# A nanobody against a DUF6980 domain protein

The nanobody covered a largely helical surface, bordered by loops, on a DUF6980 domain-containing protein from Alphaproteobacteria.

Target: MIESTLRDDFPDLFRFIDRGECGLGYSARFREFHLAIEPGSSAVQGLTFCPFSGKPLPSSLRNVFFDALEAMGLINGLADVDKAPAEFQSELWWLSRGLPA

Starting nanobody: QVQLVESGGRLVQTGGSLRLSCAASGDTSSILINGWFRQAPGKEREFVAAIDVPSGSTYYADSVAGRFTISRDNAKNTVALQMNSLKPEDTAIYYCAALVRVSPSRSERYWGQGTQVTVSS

Modelled complex:
């Protein structure tokens, strides 16, 4: 299992994400770093650079995730996520496919 | 870029069998999912079967499960659809499809030109 490679690369970013006191977040399923936009909303702004190190962050895999579902006949977006293979329910779908940062 | 060429479509009788093949060329090492869709006259294109290239897992539409089998030869970059117990409702143009990784965070779907399968009563 590739664990915490991102945590090793971006330790300050994950420290603030883990504290949960600012709007910084990470979605393991989409390998997506984001900033919450408003209270009471699920809307997020994607991040392209780490604000602490200045290093580029890996791009979000959100679009690839839904393209893969559609390629398997699951065309209803979020409504079809629970029908996808088990590996798509976590970060495993992109770890097992060797998708680079 | 990836190019997909289907072959094998023809007229068969109900209850018959047919094997479709799709050859991929170009940047084929980036194919993530290979599969088949079909479109009957006056209907929307619908999913038939897919194979996840890294894992080899296969997926089928309910209407074809148990009758159709998808397989892939990774060395030749070909995907095949074995169609058994064919019914008139299987009549359609069958399209090979490939989901291809074009950058670290983007994918694109490519289609073949289609091959006609006609199942007579």
């Amino acid at each position: 299992m590739i664990e915490s490679t991102l945590r090793d690369d971006f330790p300050d970013l994950f420290r603030f994400i883990d504290r949960g006191e600012c709007g910084l977040g990470y979605s393991a399923r989409f390998r997506e770093f984001h900033l919450a936009i408003e209270p009471g909303s699920s809307a997020v702004q994607g991040l392209t650079f780490c604000p602490f190190s200045g290093k580029p962050l890996p791009s979000s895999l959100r679009n690839v995730f839904f393209d893969a579902l559609e390629a398997m006949g699951l065309i209803n977006g979020l409504a079809d996520v629970d029908k996808a293979p088990a590996e798509f329910q976590s970060e495993l779908w992109w770890l097992s496919r060797g998708l680079p940062a | 870029q990836v190019q997909l060429v289907e072959s094998g479509g023809r007229l068969v009788q109900t209850g018959g069998s047919l094997r479709l093949s799709c050859a991929a060329s170009g940047d084929t090492s980036s194919i993530l999912i290979n599969g088949w869709f079909r479109q009957a006259p006056g209907k929307e294109r619908e999913f038939v079967a897919a194979i996840d290239v890294p894992s080899g897992s296969t997926y089928y539409a309910d209407s074809v499960a148990g009758r159709f089998t998808i397989s892939r030869d990774n060395a030749k970059n070909t995907v095949a659809l074995q169609m058994n117990s064919l019914k008139p409702e299987d009549t359609a143009i069958y399209y090979c499809a490939a989901l291809v990784r074009v950058s670290p965070s983007r994918s694109e779907r490519y289609w073949g030109q289609g091959t006609q399968v006609t199942v007579s009563s």

Nothing was measured in the lab: all structures were predicted, and each effect was judged from the computed interface. Residues are numbered sequentially along each chain, not by an antibody scheme. Edited residues are always the binder's.

## CDR3 and the target's loops

The first step made R101->W and S105->D in CDR3. The arginine had rested against target L99 and P100, the serine against target S59. Predicted binding was stronger, and this became the working design. W101 kept the arginine's partners and added target L61, V64, W93, W94 and R97, while D105 only grazed the surface. The broad indole probably suited this mostly nonpolar patch, offsetting a lost salt bridge between binder R109 and target E70.

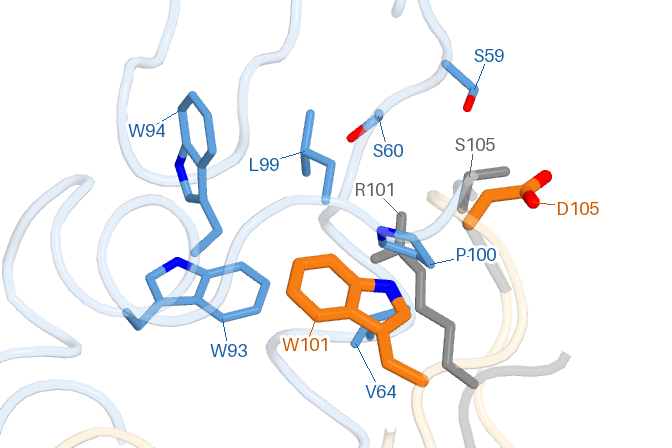
R101->W and S105->D near target S59, W93, W94 and P100, with old side chains gray, new ones orange and target residues blue. Each close-up shows one of several predicted models, with close polar atoms joined by dashes; a bond that most other predictions lack is treated as absent in the text.

Next came I31->E in CDR1 and P104->S. I31 had no lasting target contact, and P104 brushed target R31, S59, P100 and their neighbors. The variant was predicted to bind more weakly. Neither new residue engaged firmly, and binder W101 lost target W94. Proline's rigidity may have helped hold CDR3 in shape.

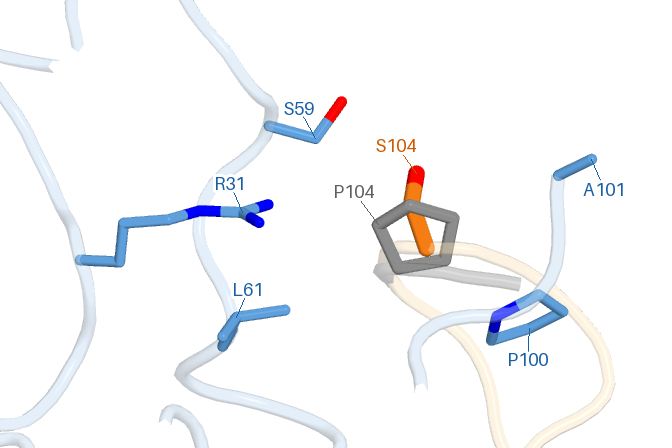
P104->S near target R31, S59, L61 and P100.

W101->T was paired with P104->Y, replacing the well-surrounded tryptophan and the lightly touching proline. Predicted binding weakened. T101 merely grazed target L99, apparently too small for the patch. Y104 met target P100 and binder D105 gained a hydrogen bond to target S59, without making up the loss.

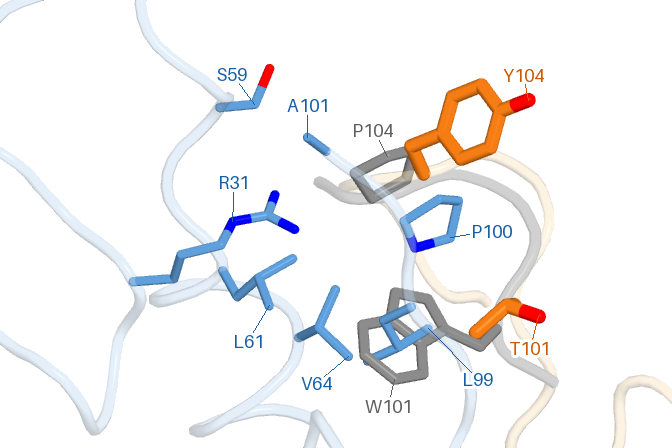
W101->T and P104->Y near target L61, V64, L99 and P100.

Another step combined I31->E with P104->W, at positions that had little or no contact. Predicted binding was weaker. W104 reached target P58 and S59, while E31 found no steady partner. Losing the proline may have mattered, though the glutamate could also have been responsible.

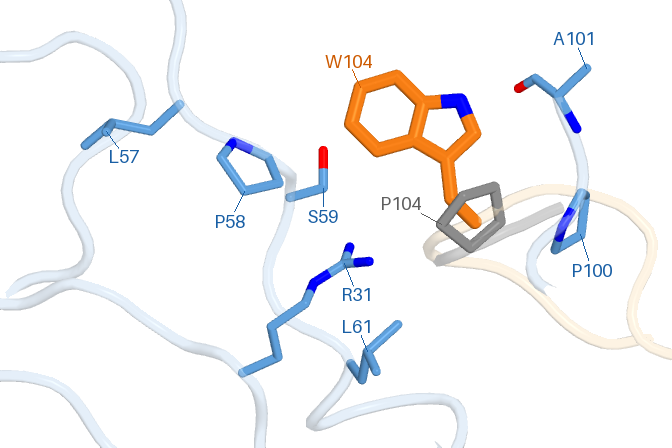
P104->W near target P58, S59 and P100.

## CDR3 along the target's helix

L99->V came with D105->K. Binder L99 had lain across target D67, A68 and A71, and D105 had skimmed the region around target S59. This pair was predicted to bind more weakly. V99 retained only A71, suggesting it was too short to span the helix face. K105 met target S59, and the salt bridge from binder R109 to target E70 returned.

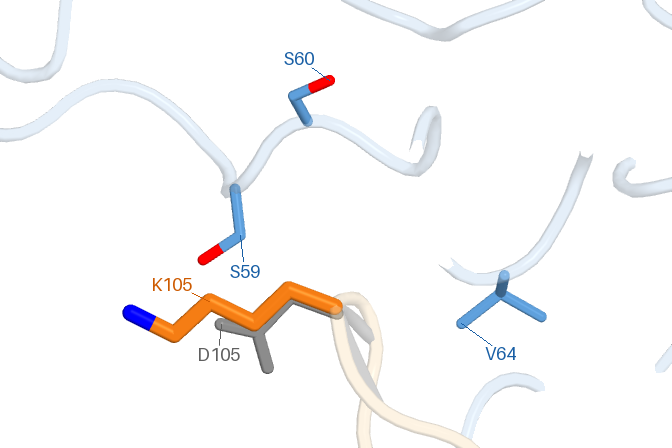
D105->K near target S59, S60 and V64.

L99->H and V102->I replaced the same leucine and a valine that brushed target P100. Predicted binding came out weaker. Both new residues kept the old partners, so contacts did not explain this. A polar histidine may have been a poor match for the target's alanines.

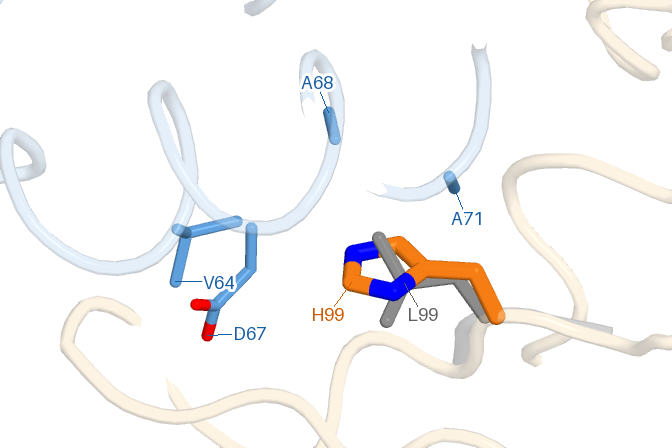
L99->H near target V64, D67, A68 and A71.

## CDR2 and CDR3 around target R97

P54->A in CDR2 was tried with S103->V. The proline had leaned on target R97, and the serine had lightly touched target V64 and P100. The design was predicted to bind more tightly, and both edits were carried forward. A54 still met R97, and V103 also grazed target A101. Such similar contacts left the cause unclear; a change in loop shape was one possibility.

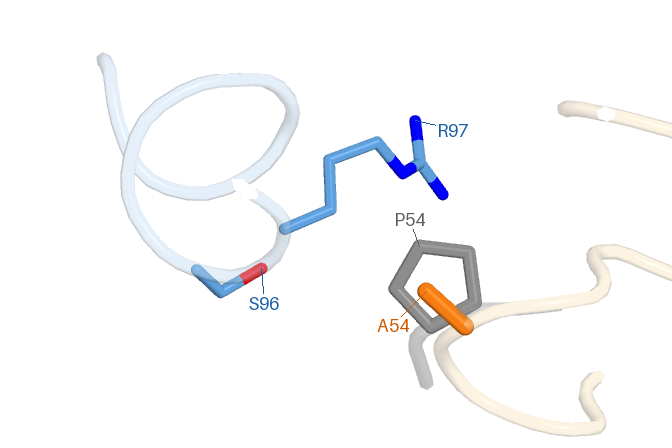
P54->A near target S96 and R97.

The following step made L99->F and R106->K, where leucine covered target D67, A68 and A71 and arginine skimmed target V64. Predicted binding was weaker. Those partners remained, but binder A54 and W101 lost target R97, and binder S55 lost its hydrogen bond to target E87. The bulkier ring may have shifted the nanobody.

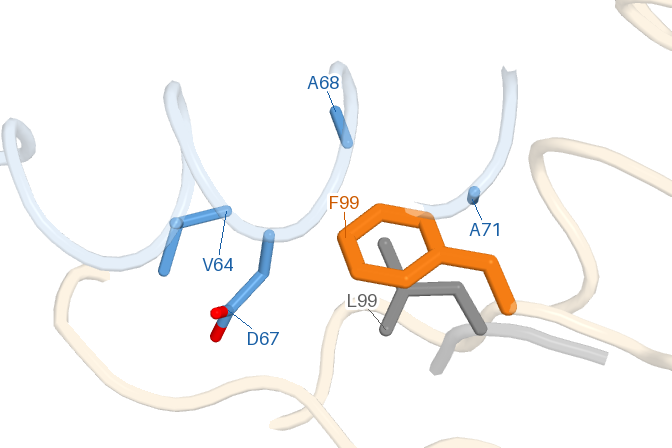
L99->F near target V64, D67, A68 and A71.

## CDR1 and CDR3 over the nonpolar patches

I33->A was combined with W101->R. I33 had sat against target A68, A71 and M72, and W101 against the patch around target W93. Predicted binding was far weaker. No reliable bound arrangement emerged, so new contacts could not be read. Giving up two hydrophobic anchors together was a plausible cause.

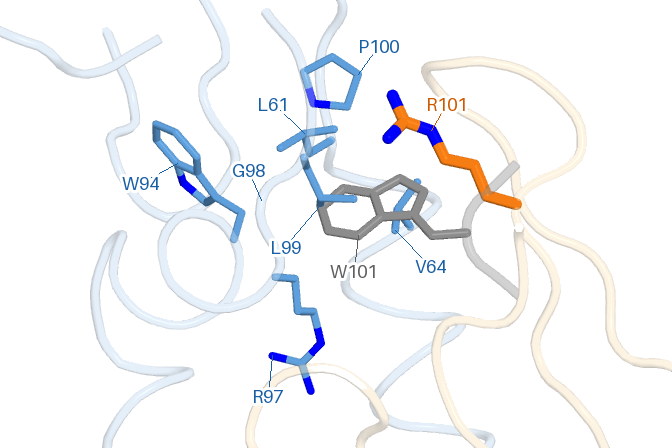
W101->R near target L61, V64, W94 and R97.

L99->M and D105->L altered the leucine on the target's helix and the aspartate, by then resting against target S59. The variant was predicted to bind much more weakly. M99 added target V64, and L105 added target L61 and P100, but binder W101 lost target W93, W94 and R97. The new contacts seemed to come at the cost of the tryptophan's fit.

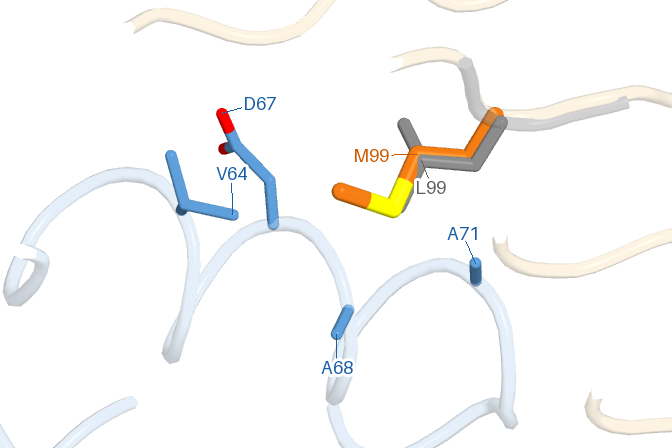
L99->M near target V64, D67, A68 and A71.

Then came I33->V and V103->S, at residues that had covered target A68, A71 and M72 and brushed target V64, P100 and A101, respectively. Predicted binding was essentially unchanged, and neither edit was kept. V33 held all of isoleucine's partners, so a smaller branched side chain appeared sufficient. S103 stayed peripheral. Binder D52 gained contact with target P85, while binder S55 lost its bond to target E87.

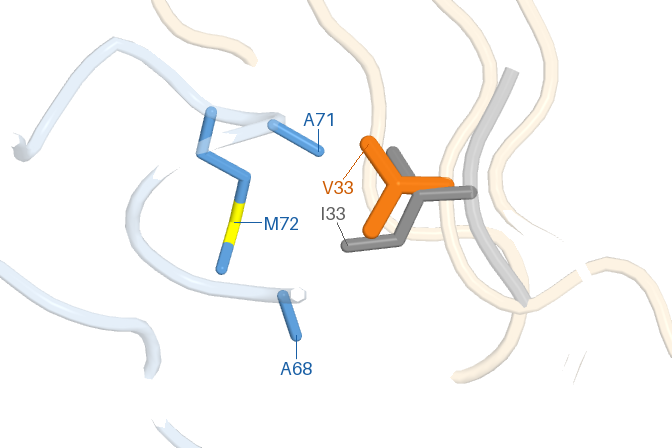
I33->V near target A68, A71 and M72.

## CDR2 near target M72, with CDR3

S55->A and Y59->W replaced a serine hydrogen-bonded to target E87 and a tyrosine lying against target M72 and P85. Predicted binding stayed about level, and the working design stood. A55 touched E87 without the bond, while W59 hydrogen-bonded to the M72 backbone and met target L74 and K83. Gains and losses may have cancelled.

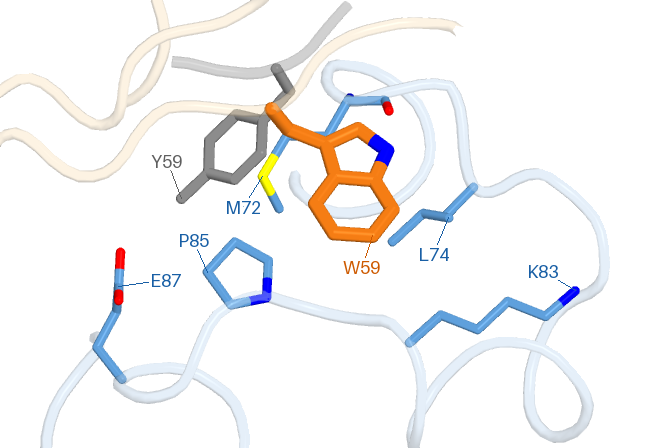
Y59->W near target M72, L74, K83 and P85.

Y59->F accompanied W101->I, changing the tyrosine beside target M72 and P85 and the tryptophan in its broad patch. Predicted binding weakened. F59 touched target M72 and L74, I101 kept only target L99, and binder I33 and S107 lost target M72 and V64, respectively. Hydrophobicity without the indole's breadth seemed insufficient at 101.

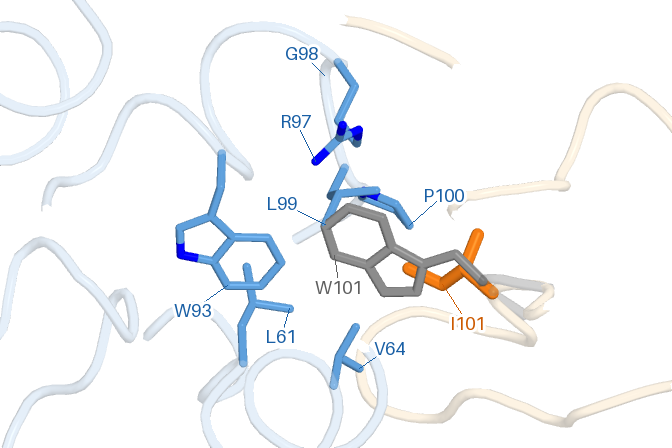
W101->I near target L61, W93, R97 and L99.

W101->R was tried with R109->I, exchanging the same tryptophan and an arginine that skimmed target D67, E70 and A71. This design was predicted to bind far more weakly, and its placement was too uncertain to read. The starting design had managed with R101, so also removing a positive charge near the acidic helix may have compounded the loss.

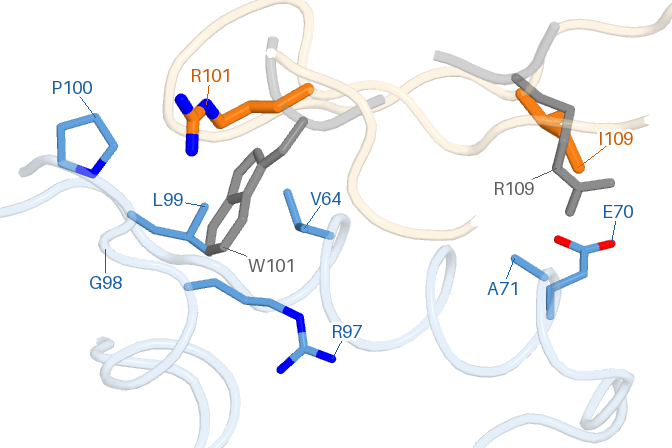
W101->R and R109->I near target V64, E70, A71 and R97.

Y59->W was paired with V103->F. Tyrosine had contacted target M72 and P85, and valine had grazed target V64, P100 and A101. Predicted binding was weaker. W59 kept tyrosine's partners and F103 pressed against P100, but binder W101 lost target L61 and W93, and binder L32 lost target R97. Since W59 had been tolerated earlier, crowding by phenylalanine was the likelier cause.

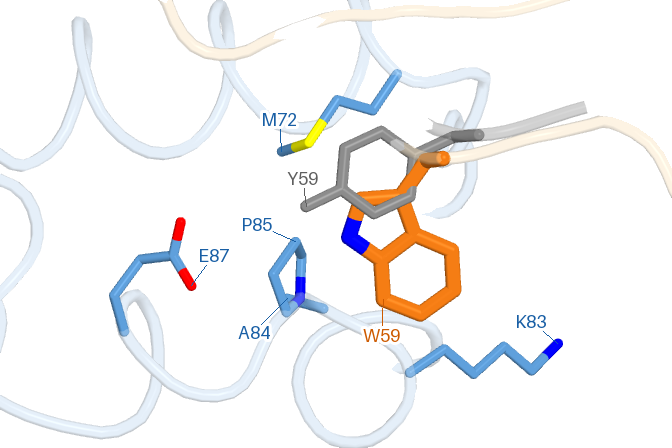
Y59->W near target M72, K83 and P85.

Y59->R and D105->W replaced the tyrosine on target M72 and P85 and the aspartate on target S59. Predicted binding was stronger, and both edits entered the working design. R59 hydrogen-bonded to the M72 backbone and lay against target L74, while W105 met target S59. Arginine's long reach and hydrogen-bond donors may have suited this edge, though neither edit was tested alone.

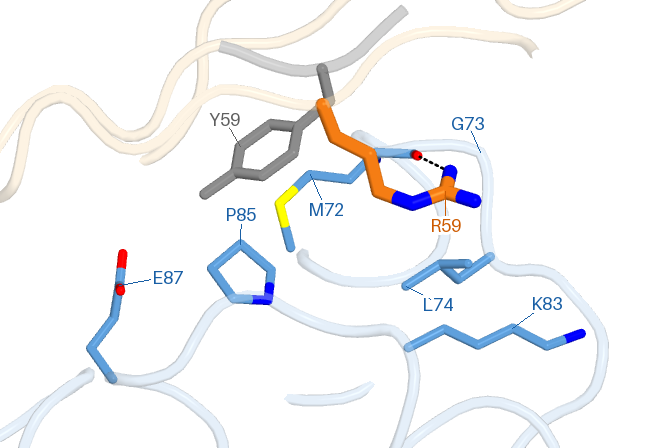
Y59->R near target M72, G73, L74 and P85.

## The interface as a whole

The best design carried P54->A, Y59->R, R101->W, S103->V and S105->W. It was predicted to bind far more tightly than the start, with a confidently modelled interface.

Final nanobody: QVQLVESGGRLVQTGGSLRLSCAASGDTSSILINGWFRQAPGKEREFVAAIDVASGSTRYADSVAGRFTISRDNAKNTVALQMNSLKPEDTAIYYCAALVWVVPWRSERYWGQGTQVTVSS

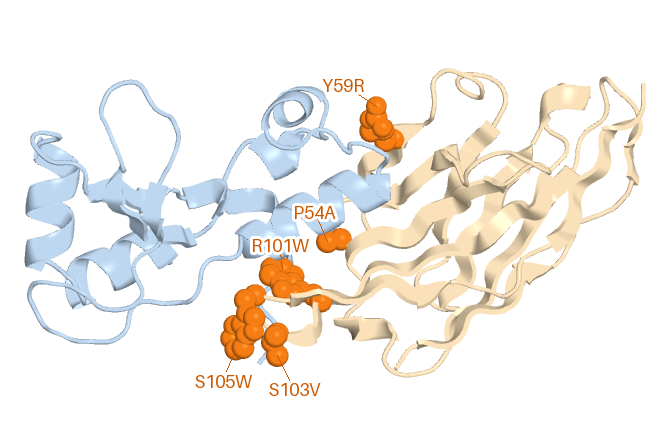
The whole final complex, with the target pale blue, the binder pale orange and side chains that differ from the start as orange spheres.

The predictions favored tryptophan at binder position 101, spread over target L61, V64, W93, W94, R97, L99 and P100. They also favored leucine at 99 against target D67, A68 and A71, and isoleucine or valine at 33 beside target M72, which binder F47 and A50 also covered.

Around this core, the best model paired binder D52 with target R97, binder S55 and S57 with target E87, and binder S107 with target D67. Arginine at 59, donating a hydrogen bond to the target backbone, was favored together with tryptophan at 105.

Because edits came in pairs, the cautions are inferences. The predictions argued against replacing binder W101, L99 or P104, against a bulky ring at 103, and against gaining peripheral contacts at the expense of W101's fit.